Tuning a minibinder against MTH_1407

The target was UPF0147 protein MTH_1407 from Methanothermobacter thermautotrophicus.

Target sequence: MNINIILYSSRIQQGGLNMSNETFNRVSEILRHIMEDNSVPRNIRRAAEESNEILNNPDEDSTVRASTVISILDEISNDPNIPIHARTLVWEILSELESIRE

Starting binder sequence: DRERVRRLFEVITRMIEELRRLAPPTERAARILRQLDAAQAFARRLIEQGEDPRIILDVQATQAKAIRNAAQTLLPPEQVEEVMAEWDRLQ

Co-folded model of the target and the binder:
Amino acid sequence: MNINIILYSSRIQQGGLNMSNETFNRVSEILRHIMEDNSVPRNIRRAAEESNEILNNPDEDSTVRASTVISILDEISNDPNIPIHARTLVWEILSELESIRE
Amino acid sequence: DRERVRRLFEVITRMIEELRRLAPPTERAARILRQLDAAQAFARRLIEQGEDPRIILDVQATQAKAIRNAAQTLLPPEQVEEVMAEWDRLQ
């Protein structure tokens, strides 16, 4: 029985997954820049690392991955200690992920 | 560049207000609008602090992309066209 494979295949067949893949790749690249930037506070770099791991988890539906990452990054976007360039990148990620159609 | 920052700030403010009027009463819309409001408040603080206008313009470019994405996410295509036409006119 491969119910998970069937569900995964169904999500792949929805066309929107191709747009999600491109978006997730772009977001993952941005997240890696944040993770590797020592000027960014440690808690923010850790949230970016966690978000990147979530986006790249093939066992989870892409909509769930996006919503989970949105929740993490929305919470940290309120942190006043984020440098301007990283804050802009977090907002860019949020905007990209919010635009994924359900 | 300072004049351009001021002009974009006014345009972005009006676009957020228009999105707020048109957006459906959903939790997704509320979250997106809150994110847009937070970004605009941050841009206001940078202006008030005398930040380099080139840095503020970079923040505003991200805001512009976010407004386009928000309109496309939240509104039917006909209203998206109206919002984007207004954006082009105000610039």

Every structure and effect described here came from a computer prediction of the interface, and nothing was measured.

The first round made two swaps in the starting binder, Q35R and F42W. On its second helix, Q35 had touched target L94 and hydrogen-bonded to E98, while F42 lay against target I84, R87 and W91. Predicted binding was reduced, so the starting design remained the template, the best design so far. R35 formed salt bridges with target D74 and E98, but W42 lacked the contact with W91. The larger ring may have fitted poorly, though neither swap was tested alone.

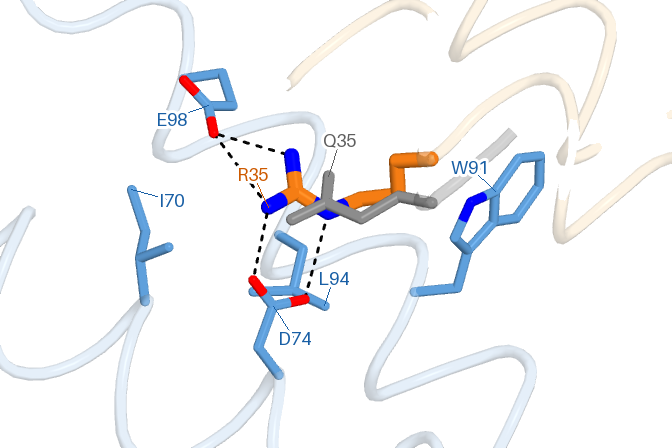
Q35R, with the old side chain in gray, the new one in orange, and target I70, D74, W91, L94 and E98 in blue. In every panel, a dashed line is a polar contact in that particular model; the description keeps to bonds found in a majority of the models.

Round two combined R31Y, Q35H and A38K on that same helix. R31 had touched target I70 and paired with E98, Q35 had met L94 and E98, and A38 had grazed W91. Predicted binding was sharply reduced, and the swaps were dropped. Y31 and H35 both hydrogen-bonded to target D74, and K38 to N78. These bonds perhaps failed to make up for the ones positions 31 and 35 had made with target E98.

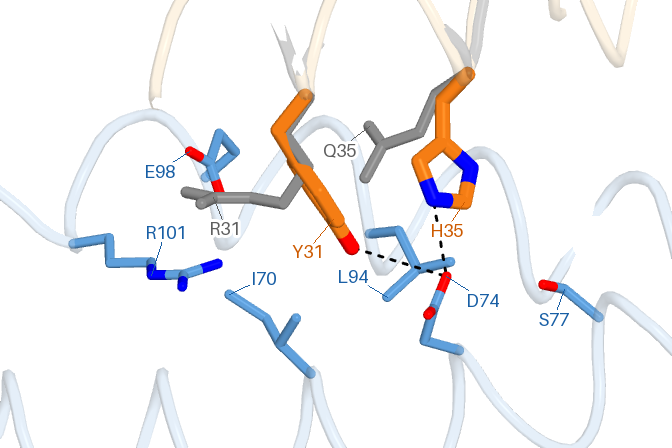
R31Y and Q35H near target I70, D74, L94 and E98, with the old binder laid onto the new pose.

Round three tried A39Q, at a second-helix alanine that rested on target W91. This improved predicted binding and gave a new template. Q39 still lay against W91, but the binder shifted, bringing its third-helix V59 and T62 onto that ring too. The benefit probably came from covering the large tryptophan more fully.

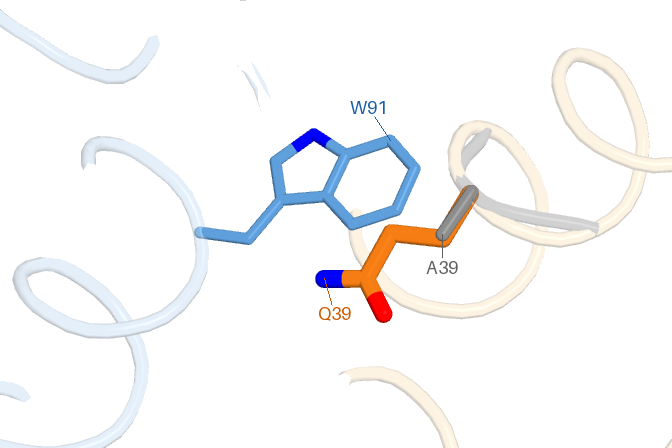
A39Q beside target W91, with the old binder laid onto the new pose.

Round four brought R4Y, R28Q and Q72Y. R4 had no lasting partner, R28 had bonded to the target backbone at E98 and I100 beside the like-charged R101, and Q72 had brushed target S10 and Q14. Predicted binding was essentially unchanged, and the template stayed. Y4 grazed target I3, Q28 hydrogen-bonded to E98, and Y72 to R11 and R101. Binder Q35 lost its bond to target E98, so gains and losses may have cancelled.

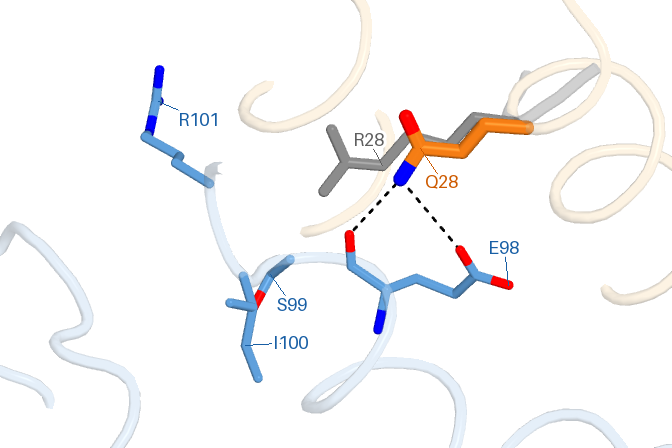
R28Q with target E98, S99, I100 and R101.

Round five paired Q39A with A66V. Q39 had leaned on target W91, and A66, on the third helix, had scarcely reached S95. Predicted binding improved, and this became the template. The pose shifted, with A39 still on target W91 and V66 settled against W91 and S95. Because position 39 was alanine again, only A66V separated this design from the start, so the gain over the start belonged to valine. Its compact, branched side chain likely filled space that alanine had left open.

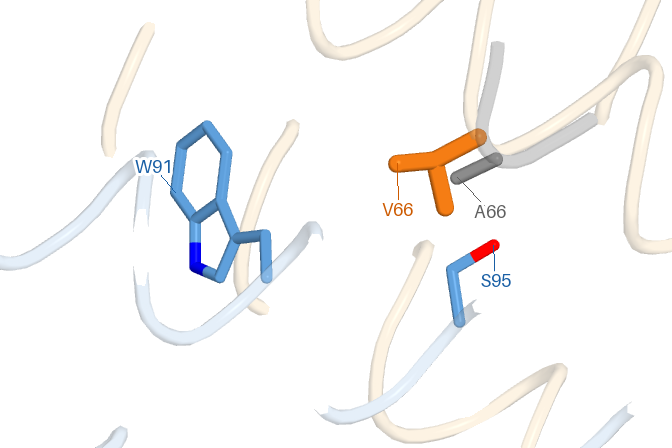
A66V beside target W91 and S95.

Round six made the single swap V66H, replacing the valine that sat against target W91 and S95. The result was a large reduction in predicted binding, and valine was kept. H66 retained both neighbors and even hydrogen-bonded to target E92, but binder R31, V59 and T62 came away from target I70, W91 and E92, respectively. A bigger, more polar ring seemed to disturb the surrounding fit by more than a hydrogen bond could repay.

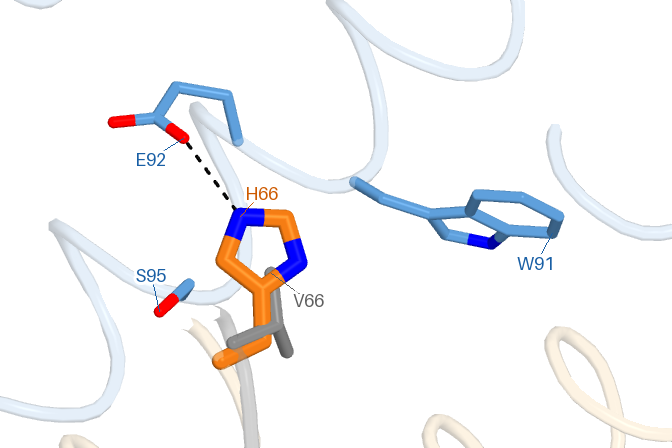
V66H with target W91, E92 and S95.

Round seven combined Q35R, N69V and T73I. Q35 had contacted target L94 and E98, while on the third helix N69 had hydrogen-bonded to target S95 and T73 had touched S99. With predicted binding about unchanged, the template held. R35 formed salt bridges with target D74 and E98, and I73 lay against E98 and S99, but V69 only skimmed S95 and S99. The new charge pairs may have been offset by small losses, including binder R31 leaving target I70.

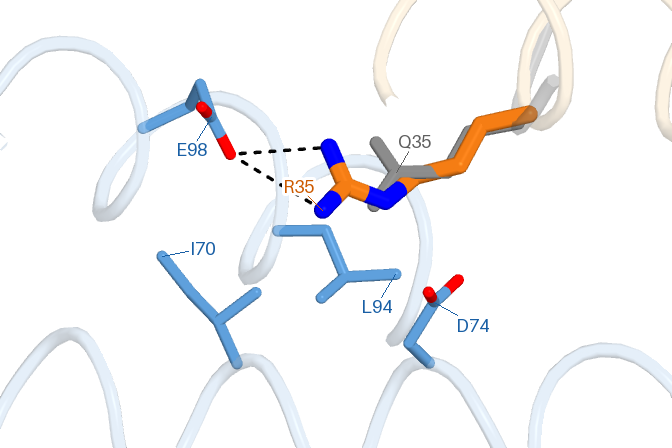
Q35R among target I70, D74, L94 and E98.

Round eight tried Q35R with A43V and A70Y. Q35 had the same partners, target L94 and E98, and neither alanine had a consistent contact. Predicted binding improved slightly, and all three swaps entered the template. R35 bridged target D74 and E98 while touching L94, and the binder's Y70 reached from the third helix across target L94, S95 and E98. V43 stayed clear of the interface. Charge pairing and added aromatic surface were both plausible contributors, but their shares could not be separated.

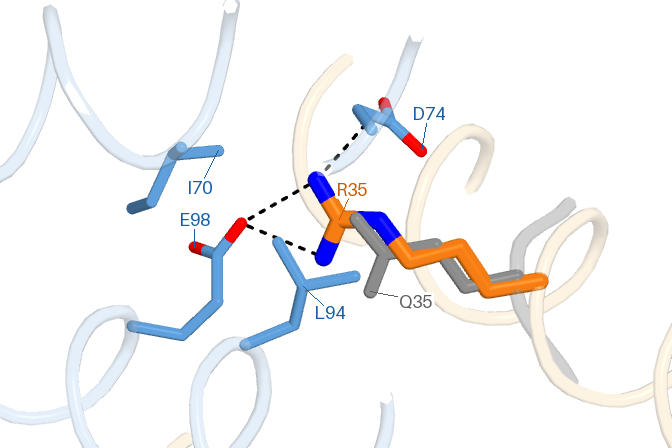
Q35R with target I70, D74, L94 and E98 around it.

Round nine introduced R28K, V59T and Y70V. R28 had held target E98 through a salt bridge and a bond to its backbone, V59 had touched T88 and W91, and Y70 had covered L94, S95 and E98. Predicted binding came out much the same, so nothing was carried forward. K28 kept the backbone bond, T59 kept valine's partners, and V70 reached only target S95. The first two swaps were conservative, and the tolerance of the third suggested that the tyrosine ring was not essential.

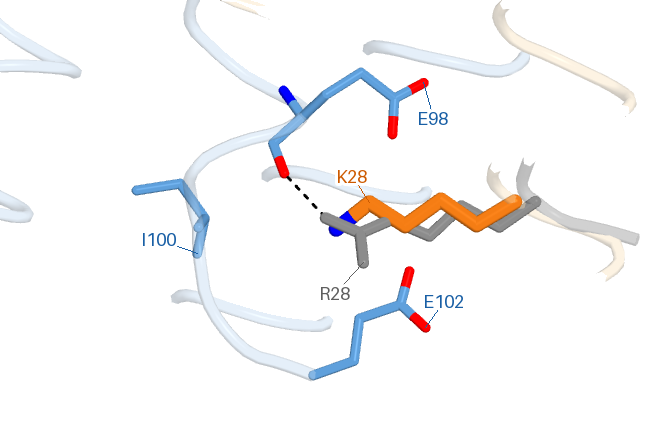
R28K near target E98, I100 and E102.

In round ten the swaps were R45E and N69V. R45 had no regular contact, whereas N69 had touched and hydrogen-bonded to target S95. They left predicted binding effectively unchanged and the template in place. E45 found no partner either, and V69 still rested on target S95. The hydrogen bond there therefore looked dispensable.

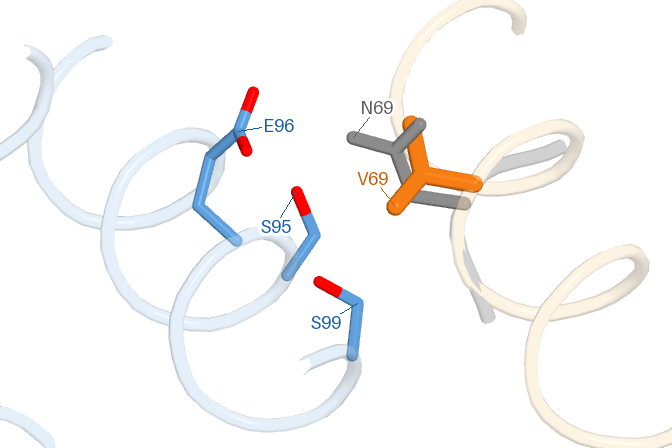
N69V beside target S95, E96 and S99.

Round eleven tested R35L, A39Y and T73L. R35 had paired with target D74 and E98 and touched L94, A39 had sat on W91, and T73 had grazed E98 and S99. Predicted binding was reduced, and the set was discarded. L35 hardly reached target D74, while L73 met E98 and S99. Y39 lay on target W91, but binder V59 and V66 lost that ring. Either the missing salt bridges or crowding by tyrosine could have been responsible.

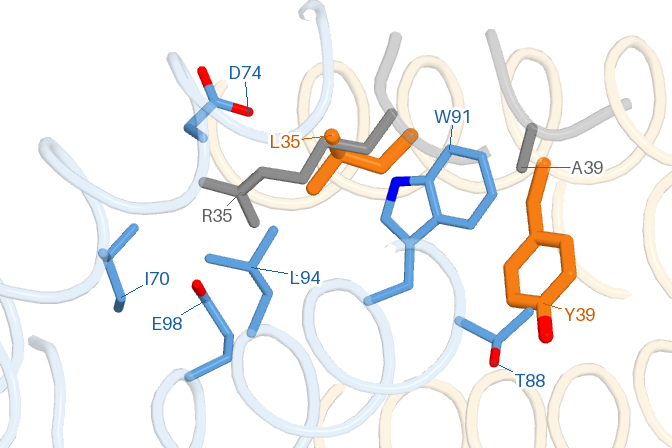
R35L and A39Y with target D74, T88, W91, L94 and E98.

Round twelve made R31Y and L46F, toward opposite ends of the second helix. R31 had sat near the like-charged target R101, and L46 against I84. A slight reduction in predicted binding followed, and the template was retained. Y31 hydrogen-bonded to target D74 and F46 stayed on I84. Binder R35, however, left target L94 and now lay near R101, while binder T62 and V66 lost touch with target E92. Those small disturbances may have accounted for the cost.

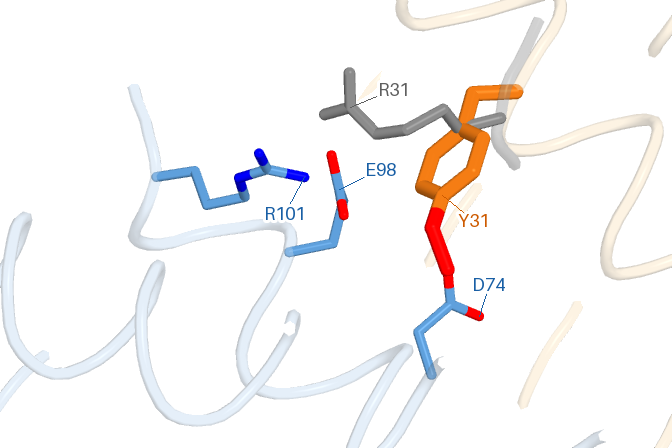
R31Y near target D74, E98 and R101.

Round thirteen tried Q72E, at a third-helix glutamine with no stable target partner in this template. Predicted binding was practically unchanged, and the swap was not kept. E72 also made no lasting contact, so its added charge presumably had little to act on.

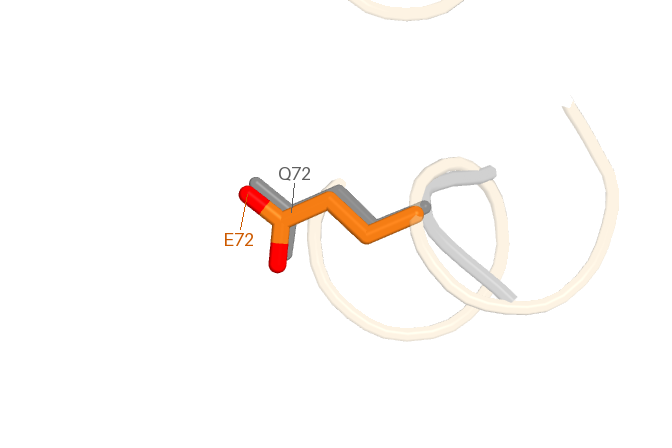
Q72E, with no target residue close enough to be drawn.

Round fourteen combined R35Q, V66F and D88E. R35 had bridged target D74 and E98 and touched L94, V66 had nestled against W91, E92 and S95, and the binder's fourth-helix D88 had no steady partner. Predicted binding was greatly reduced, leaving the template as it was. Q35 made only a hydrogen bond to target D74, F66 touched W91 and S95, and E88 stayed unengaged. Binder I32, I55 and T62 lost target E98, I84 and T88, respectively. As with histidine, a ring at position 66 may have been too bulky, though the lost salt bridges could also have mattered.

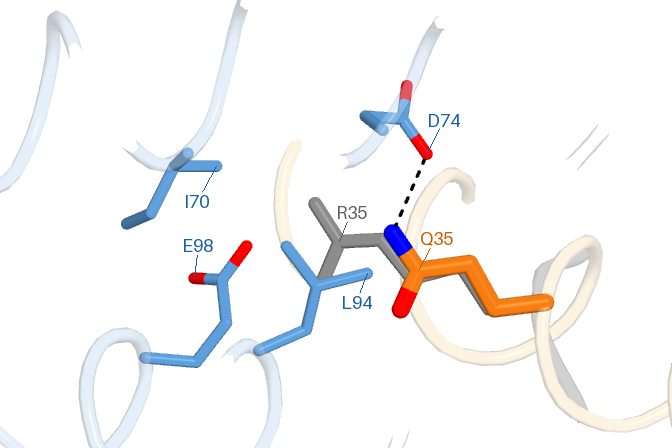
R35Q among target I70, D74, L94 and E98.

The best design overall came from round eight and carried Q35R, A43V, A66V and A70Y. Its predicted binding was greatly improved over the start, and its interface was modelled with confidence.

Final binder sequence: DRERVRRLFEVITRMIEELRRLAPPTERAARILRRLDAAQAFVRRLIEQGEDPRIILDVQATQAKVIRNYAQTLLPPEQVEEVMAEWDRLQ

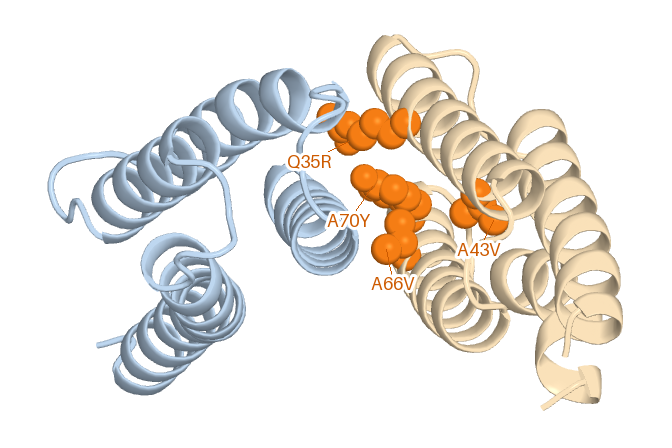
The whole final complex, with the target in pale blue, the binder in pale orange, and side chains that differ from the start as orange spheres.

So what did this target want? The predictions favored close, mostly nonpolar cover around target W91, supplied by binder A39, F42, V59, Q63 and V66, with binder F42, L46 and I55 gathered on target I84. The clearest preference was for a compact, branched valine at position 66. They also leaned toward positive charge facing the target's acids, with binder R35 between D74 and E98, binder R28 at E98 and binder K65 at E92, although arginine at 35 was never tested alone and did not guarantee a gain. Binder positions 69, 70 and 72 appeared more forgiving.

The predictions argued most strongly against rings at position 66. Less certainly, because the swaps came in groups, they disfavored tyrosine at 31 or 39, larger aromatics at 42 or 46, and removing the arginine at 35 once it was in place. An extra hydrogen bond was a poor trade in these models when neighboring side chains lost their fit.